How does a small helical protein grip a site where greasy side chains sit among polar and charged ones? It has to cover leucines, isoleucines and phenylalanines without crowding them, and without stranding their polar neighbours away from water. Here that problem is posed to an 88-residue minibinder by a lipocalin/cytosolic fatty-acid binding domain-containing protein from Clupeocephala.

Target sequence: MSKPNYSGTFNMVSQENMENYLGALDINFALRKIVCMLKPTKQIIHDPATGSMRIRTLTTFKNFDMDFQLGKEFTEDLGPVDGRVCQTTVDWEGDKLVCVQKGEKEGRGWTHWLEGDKLRVGDDVERGSTYRASGKR

Starting binder sequence: MLARYFEFILDKPVGGPGVSEEMIRERLRYAREMLRLLRMLLRELEEQAGGESEEEREEREENIRITRRFIEKARRVIEKAKRLLAQQ

Computed backbone of the complex, before any changes:
Amino acid sequence: MSKPNYSGTFNMVSQENMENYLGALDINFALRKIVCMLKPTKQIIHDPATGSMRIRTLTTFKNFDMDFQLGKEFTEDLGPVDGRVCQTTVDWEGDKLVCVQKGEKEGRGWTHWLEGDKLRVGDDVERGSTYRASGKR
Amino acid sequence: MLARYFEFILDKPVGGPGVSEEMIRERLRYAREMLRLLRMLLRELEEQAGGESEEEREEREENIRITRRFIEKARRVIEKAKRLLAQQ
Repeated sequence: MSKPNYSGTFNMVSQENMENYLGALDINFALRKIVCMLKPTKQIIHDPATGSMRIRTLTTFKNFDMDFQLGKEFTEDLGPVDGRVCQTTVDWEGDKLVCVQKGEKEGRGWTHWLEGDKLRVGDDVERGSTYRASGKR
Repeated sequence: MLARYFEFILDKPVGGPGVSEEMIRERLRYAREMLRLLRMLLRELEEQAGGESEEEREEREENIRITRRFIEKARRVIEKAKRLLAQQ
């Protein structure tokens, strides 16, 4: 069974329990609210034949850009934001993309999955954010 | 990750050794956007007064105080950045 193609431009349309999640991470009130007010856009270029993927997250502040091969570990430099470098792998878990970040700090990661024209981002349907494919429907 | 970036923008000194004019302009741009969003947040908090319990009101008032503190931080970053750029 072939894997989904994640290519597209996706605009954030909702967030689920994000504010409570950030609160559990000891992010102060004002910053939690500001993060939750942002509506980022994700641009994904996915080449299923090669397993190459580029994910760009565009915000009014800083843009984030990941360019990688699925299933291959790469070095991710978070220095400007977090002052750390980690070893990162993005690979399939079923039809989902699961990211694992290994470093000197506690391990981190994310999951992406598709539901129709929606891109879900987070740890499950109860926590995270939802993006909708942009353009003509 | 964004929350830590916002802490950096508000708390790190503006300018200094090794800080280029381009970096100061970028800092100014981000601080202005942060101020805009903080002012939107403050307005929302001030508009929520109706129908709340005493506990909710106390929490809202504390959140207003925190938000005003961050607004002042952003304003100070903006003014410092503008002063440094005017010296160019």

All structures and binding changes here are computed, not measured. Each mutant is made from, and compared with, the best design so far, called the template.

Binder N63, in helix 3, rests against target F29. How is the N63F mutant predicted to bind compared with the template?

Result: More weakly. The mutant cannot be placed on the target with confidence, so no contacts are available to explain the loss.

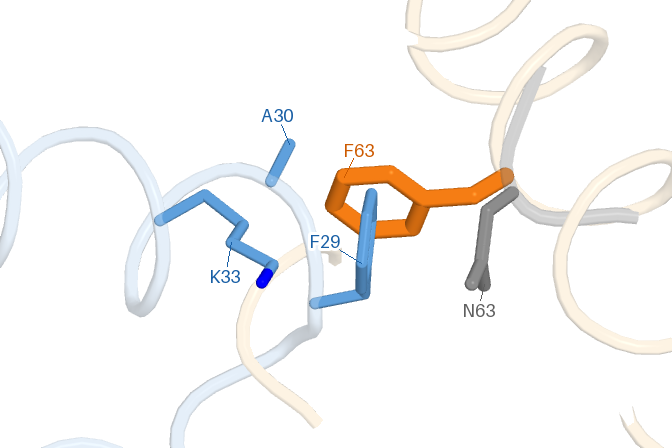
N63F laid onto the template's pose, with the old side chain gray, the new one orange, and target F29, A30 and K33 blue. Only one of the repeated predictions is pictured each time, with dashes for its possible hydrogen bonds; the description keeps to bonds found in a majority of the models.

Binder Y30, in helix 2, lies against target F61 and hydrogen-bonds to its backbone. Does Y30W weaken or strengthen predicted binding?

Result: It strengthens it, and this mutant becomes the template. W30 still meets F61 but lacks the hydrogen bond, and binder M40 leaves target M37. Nonpolar contact with F61 may matter more here than the tyrosine's bond.

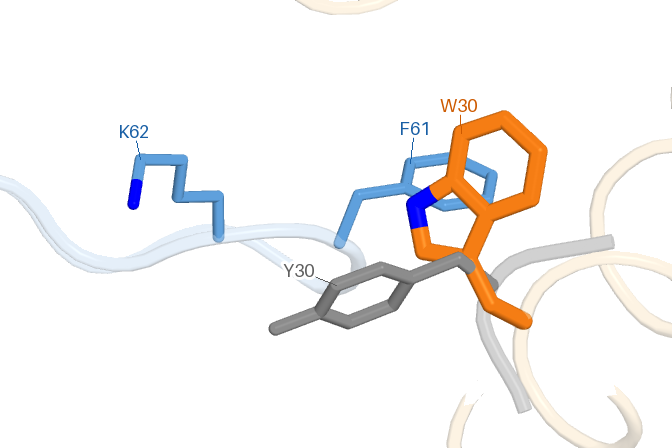
Y30W beside target F61 and K62.

Binder F6, in helix 1, nestles among target L31, I34, V35, L38 and F61. Is modelled binding gained or reduced with F6K?

Result: Reduced. K6 keeps only L31, and the binder shifts, rearranging the contacts of its L2, A3 and Y5. A charge is probably costly in so hydrophobic a patch.

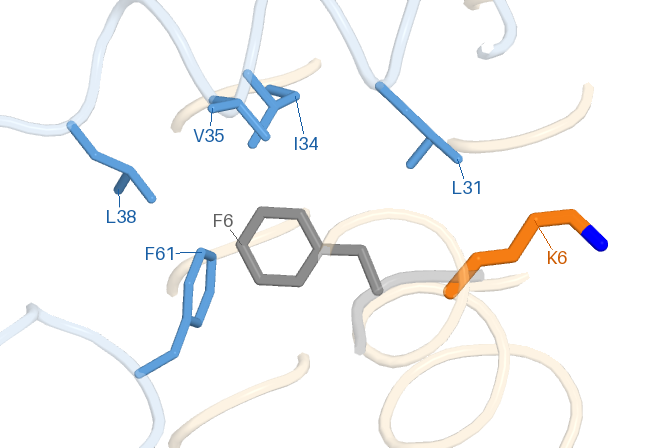
F6K among target L31, I34, V35, L38 and F61.

Binder Y5, in helix 1, leans on target K62. How should the Y5E mutant's computed binding compare with the template's?

Result: It is far weaker. E5 keeps the contact and adds a salt bridge to K62, while binder R4 loses target I27 and binder E33 loses target T60. These changes do not readily explain so large a drop, but a new salt bridge evidently guarantees no gain.

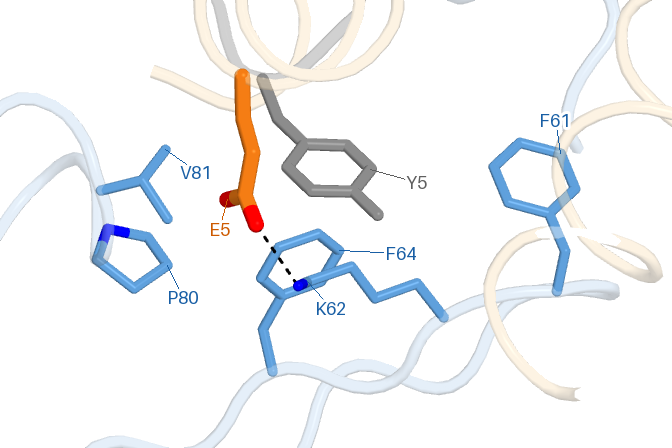
Y5E with target F61, K62, F64, P80 and V81.

Binder E7, in helix 1, touches target L31. Is E7L expected to weaken or strengthen binding?

Result: To weaken it. L7 reaches target I27 as well as L31, and other contacts are both made and lost. Glutamate may be better suited to a position that is partly exposed to water.

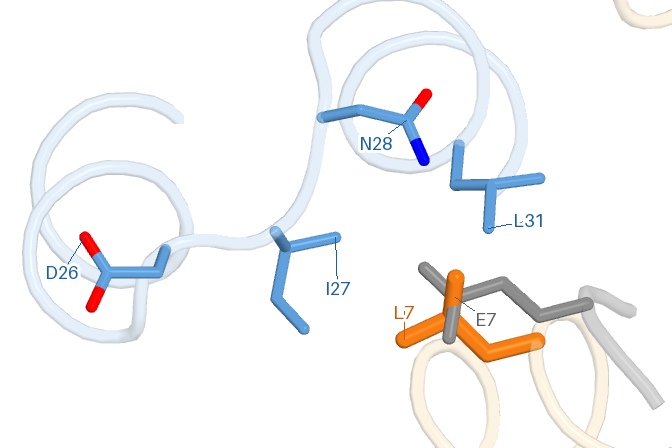
E7L near target D26, I27, N28 and L31.

Binder F6 contacts the target's L31, I34, V35, L38 and F61. Is predicted binding gained or reduced with F6W?

Result: Greatly reduced. W6 retains L31, V35 and F61 but loses I34 and L38, and binder L2 also loses target L38. The larger ring probably fits this patch poorly, despite being hydrophobic.

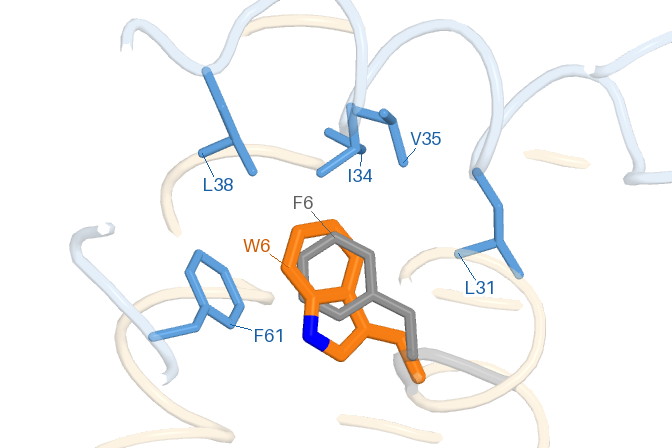
F6W among target L31, I34, V35, L38 and F61.

Binder L10, in helix 1, only grazes target L31. How is the L10F mutant expected to bind relative to the template?

Result: Far more weakly. No reliable pose emerges, so crowding by the rigid ring is only a guess at the cause.

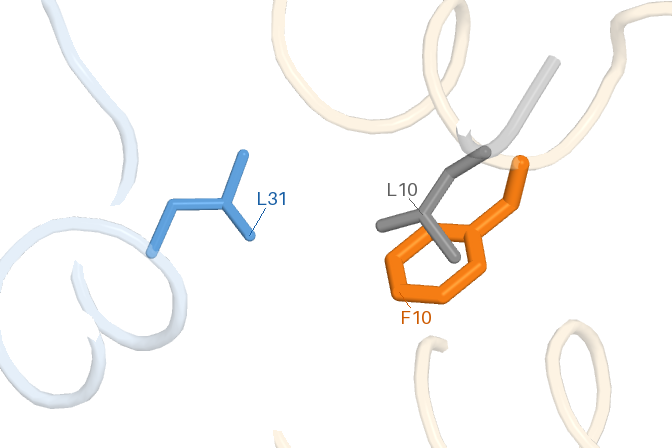
L10F laid onto the template's pose, beside target L31.

Binder R4, in helix 1, lies along target I27 and V81, close to the like charge of target R108. Does R4G weaken or strengthen computed binding?

Result: It weakens it. G4 merely brushes V81, although binder L2 picks up target V35. Lost packing and glycine's poor helix-forming tendency probably outweigh any relief from repulsion.

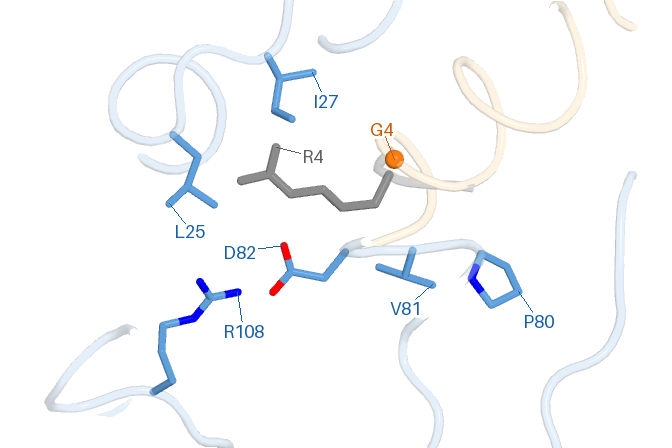
R4G with target L25, I27, P80, V81, D82 and R108.

Binder E7 touches target L31, while in helix 2, binder W30 meets target F61 and binder M34 meets target I34 and F61. Is modelled binding gained or reduced with E7H, W30M and M34Y together?

Result: Sharply reduced. The pose is too uncertain to interpret, and no single substitution can be blamed.

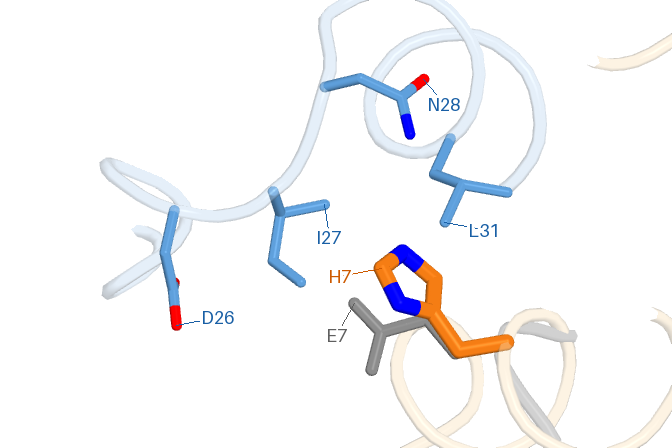
E7H near target D26, I27, N28 and L31.

Binder F70, in helix 3, sits against target N28, A30 and L31. How is the F70D mutant predicted to bind compared with the template?

Result: More tightly, so D70 joins W30 in the template. The aspartate trades the ring's contacts for a hydrogen bond to N28, and binder E33 loses target T60. A small hydrogen-bond acceptor seems to suit the target's loop asparagine better than a greasy ring does.

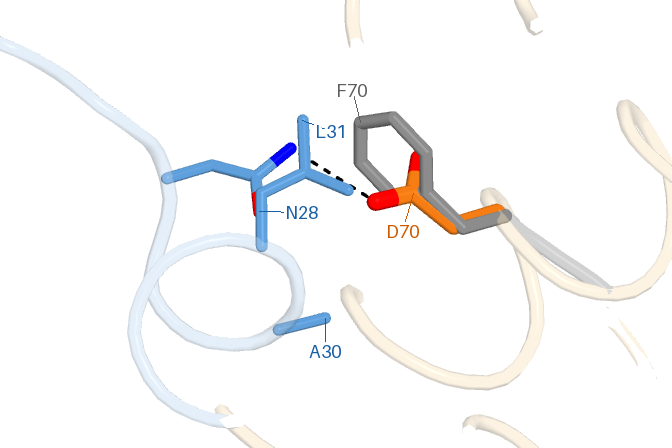
F70D beside target N28, A30 and L31.

In this template, binder E7 still rests on target L31. Does E7F weaken or strengthen predicted binding?

Result: It weakens it. F7 contacts target I27 instead. Helix 1 gains some contacts, but binder F6 loses target L31, and binder R4 loses target I27 and its hydrogen bond to the backbone of target L25. As with leucine, a hydrophobic side chain here may displace R4 from I27.

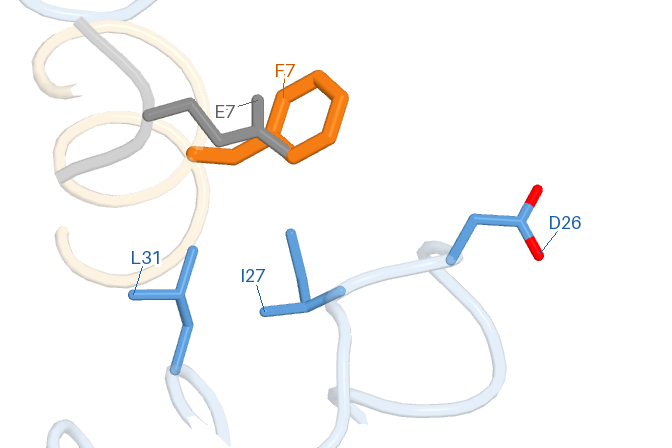
E7F near target D26, I27 and L31.

Binder D70 hydrogen-bonds to target N28. Is computed binding gained or reduced with D70K?

Result: Greatly reduced. K70 scarcely reaches target N28 and A30, and binder I66 loses N28 too. Lysine is long, positive and unable to accept a hydrogen bond through its charged tip, which suggests that polarity alone is not enough.

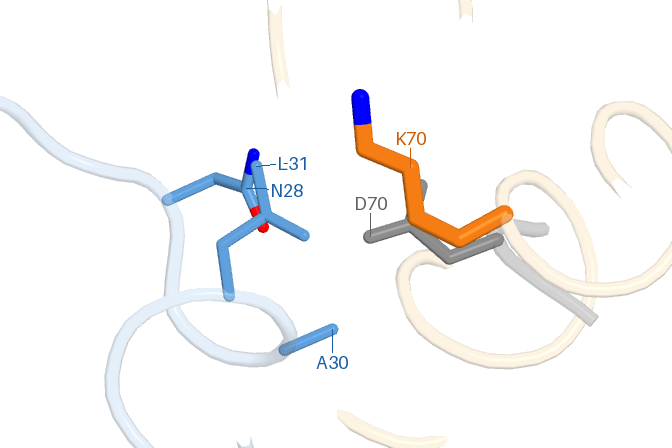
D70K beside target N28, A30 and L31.

Binder Y5 still leans on target K62, in a template that now carries D70. How is the Y5E mutant predicted to bind in this setting?

Result: About as well as the template, which is kept. E5 now touches target P80, with no salt bridge to K62. The contacts do not explain why the earlier penalty disappears, but a substitution's computed effect can clearly depend on its background.

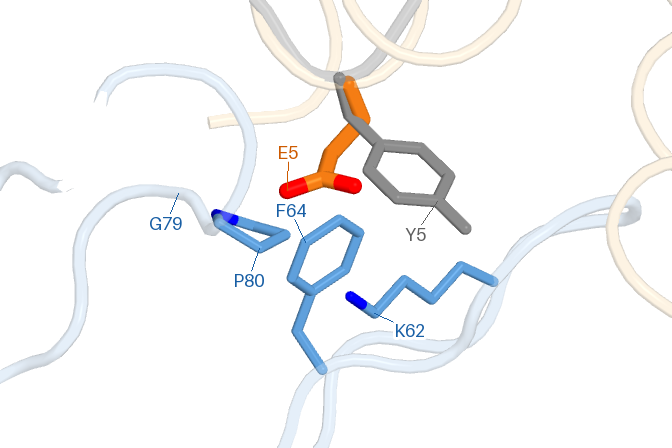
Y5E with target K62, F64, G79 and P80.

Binder W30 now lies against target F61 and K62. Does W30I weaken or strengthen modelled binding?

Result: Neither; it is roughly steady, and W30 stays. I30 keeps F61 alone, while binder Y5 gains target P80 and binder I66 gains target F29. This fits the idea that position 30 needs nonpolar contact with F61 more than a particular ring.

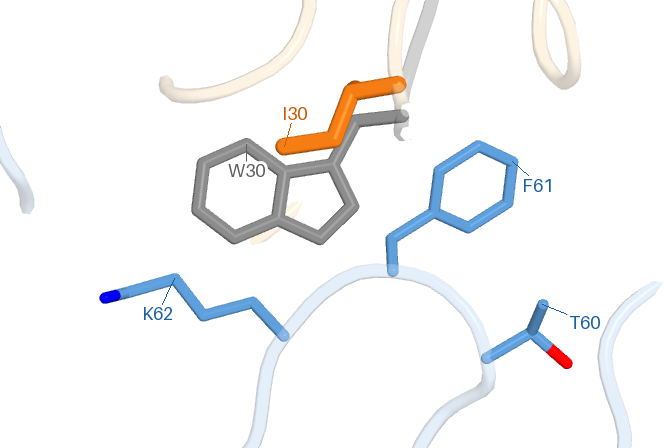
W30I beside target T60, F61 and K62.

Binder F8, in helix 1, makes no consistent contact with the target. Is predicted binding gained or reduced with F8Y?

Result: Neither; it is essentially unchanged, and the template stands. Y8 reaches target P80, a contact apparently too peripheral to matter much alone.

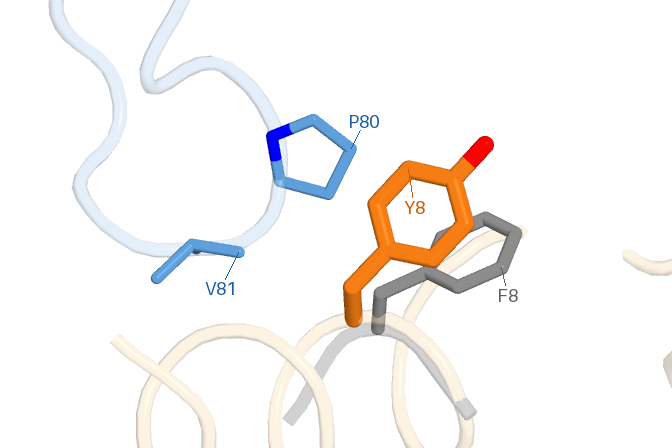
F8Y near target P80 and V81.

Binder Y5 touches target K62, binder F6 sits among target L31, I34, V35, L38 and F61, and binder F8 has no regular partner. How is a mutant combining Y5F, F6L and F8Y expected to bind compared with the template?

Result: More tightly, and all three substitutions are kept. F5 spreads across target F61, K62 and F64, L6 holds target L31, I34 and F61, and Y8 meets target P80. Binder L10 also settles onto target L31, and binder W30 hydrogen-bonds to the backbone of target F61. A smaller hydrophobe at position 6 and a less polar ring at 5 may let helix 1 seat better. Neither was tested alone, however, and F8Y by itself was neutral, so the credit belongs to the combination.

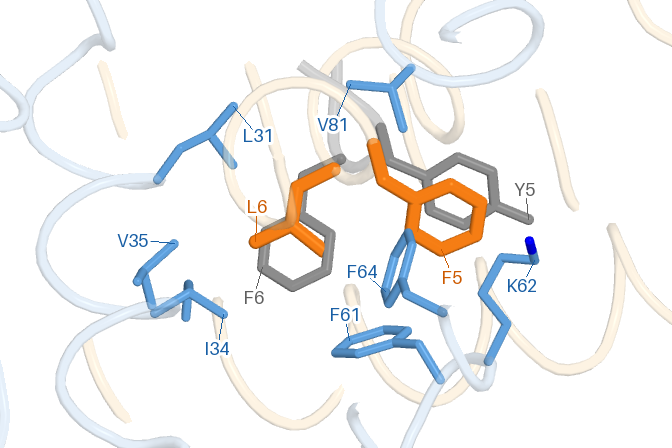
F6L and Y5F among target L31, I34, V35, F61, K62, F64 and V81.

This last mutant is the best of the series, differing from the start by Y5F, F6L, F8Y, Y30W and F70D. It is predicted to bind far better than the starting design, and its interface is modelled with confidence.

Final binder sequence: MLARFLEYILDKPVGGPGVSEEMIRERLRWAREMLRLLRMLLRELEEQAGGESEEEREEREENIRITRRDIEKARRVIEKAKRLLAQQ

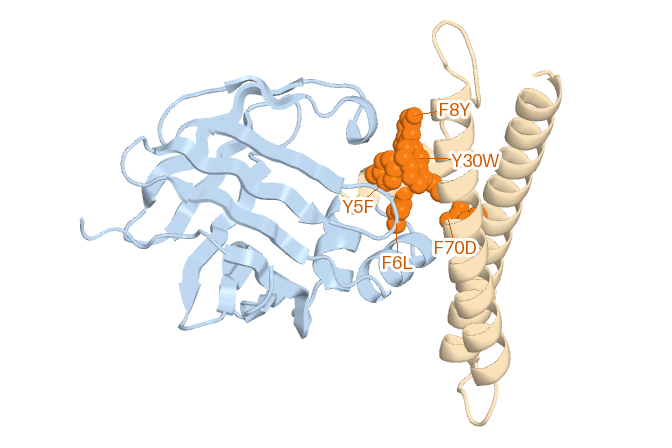
The final complex, with the target pale blue, the binder pale orange, and side chains that differ from the start as orange spheres.

The predictions favor a binder that covers target L31, I34 and F61 with hydrophobic side chains of the proper size. Binder position 6 is central: it takes phenylalanine, or leucine in the company of F5 and Y8. Binder position 30 does about equally well with tryptophan or isoleucine against target F61. In the model, binder L2, M34, L37, L38, L41 and L45 extend this nonpolar face, though their individual contributions are untested.

Around that core, the predictions favor polar binder residues: aspartate at 70 to hydrogen-bond with target N28, arginine at 4 against target I27 and V81, glutamate at 7 and asparagine at 63. They argue against lysine at 6 or 70, tryptophan at 6, glycine at 4, leucine or phenylalanine at 7, and phenylalanine at 10 or 63. Glutamate at 5 is neutral at best, so an aromatic ring is the safer choice there.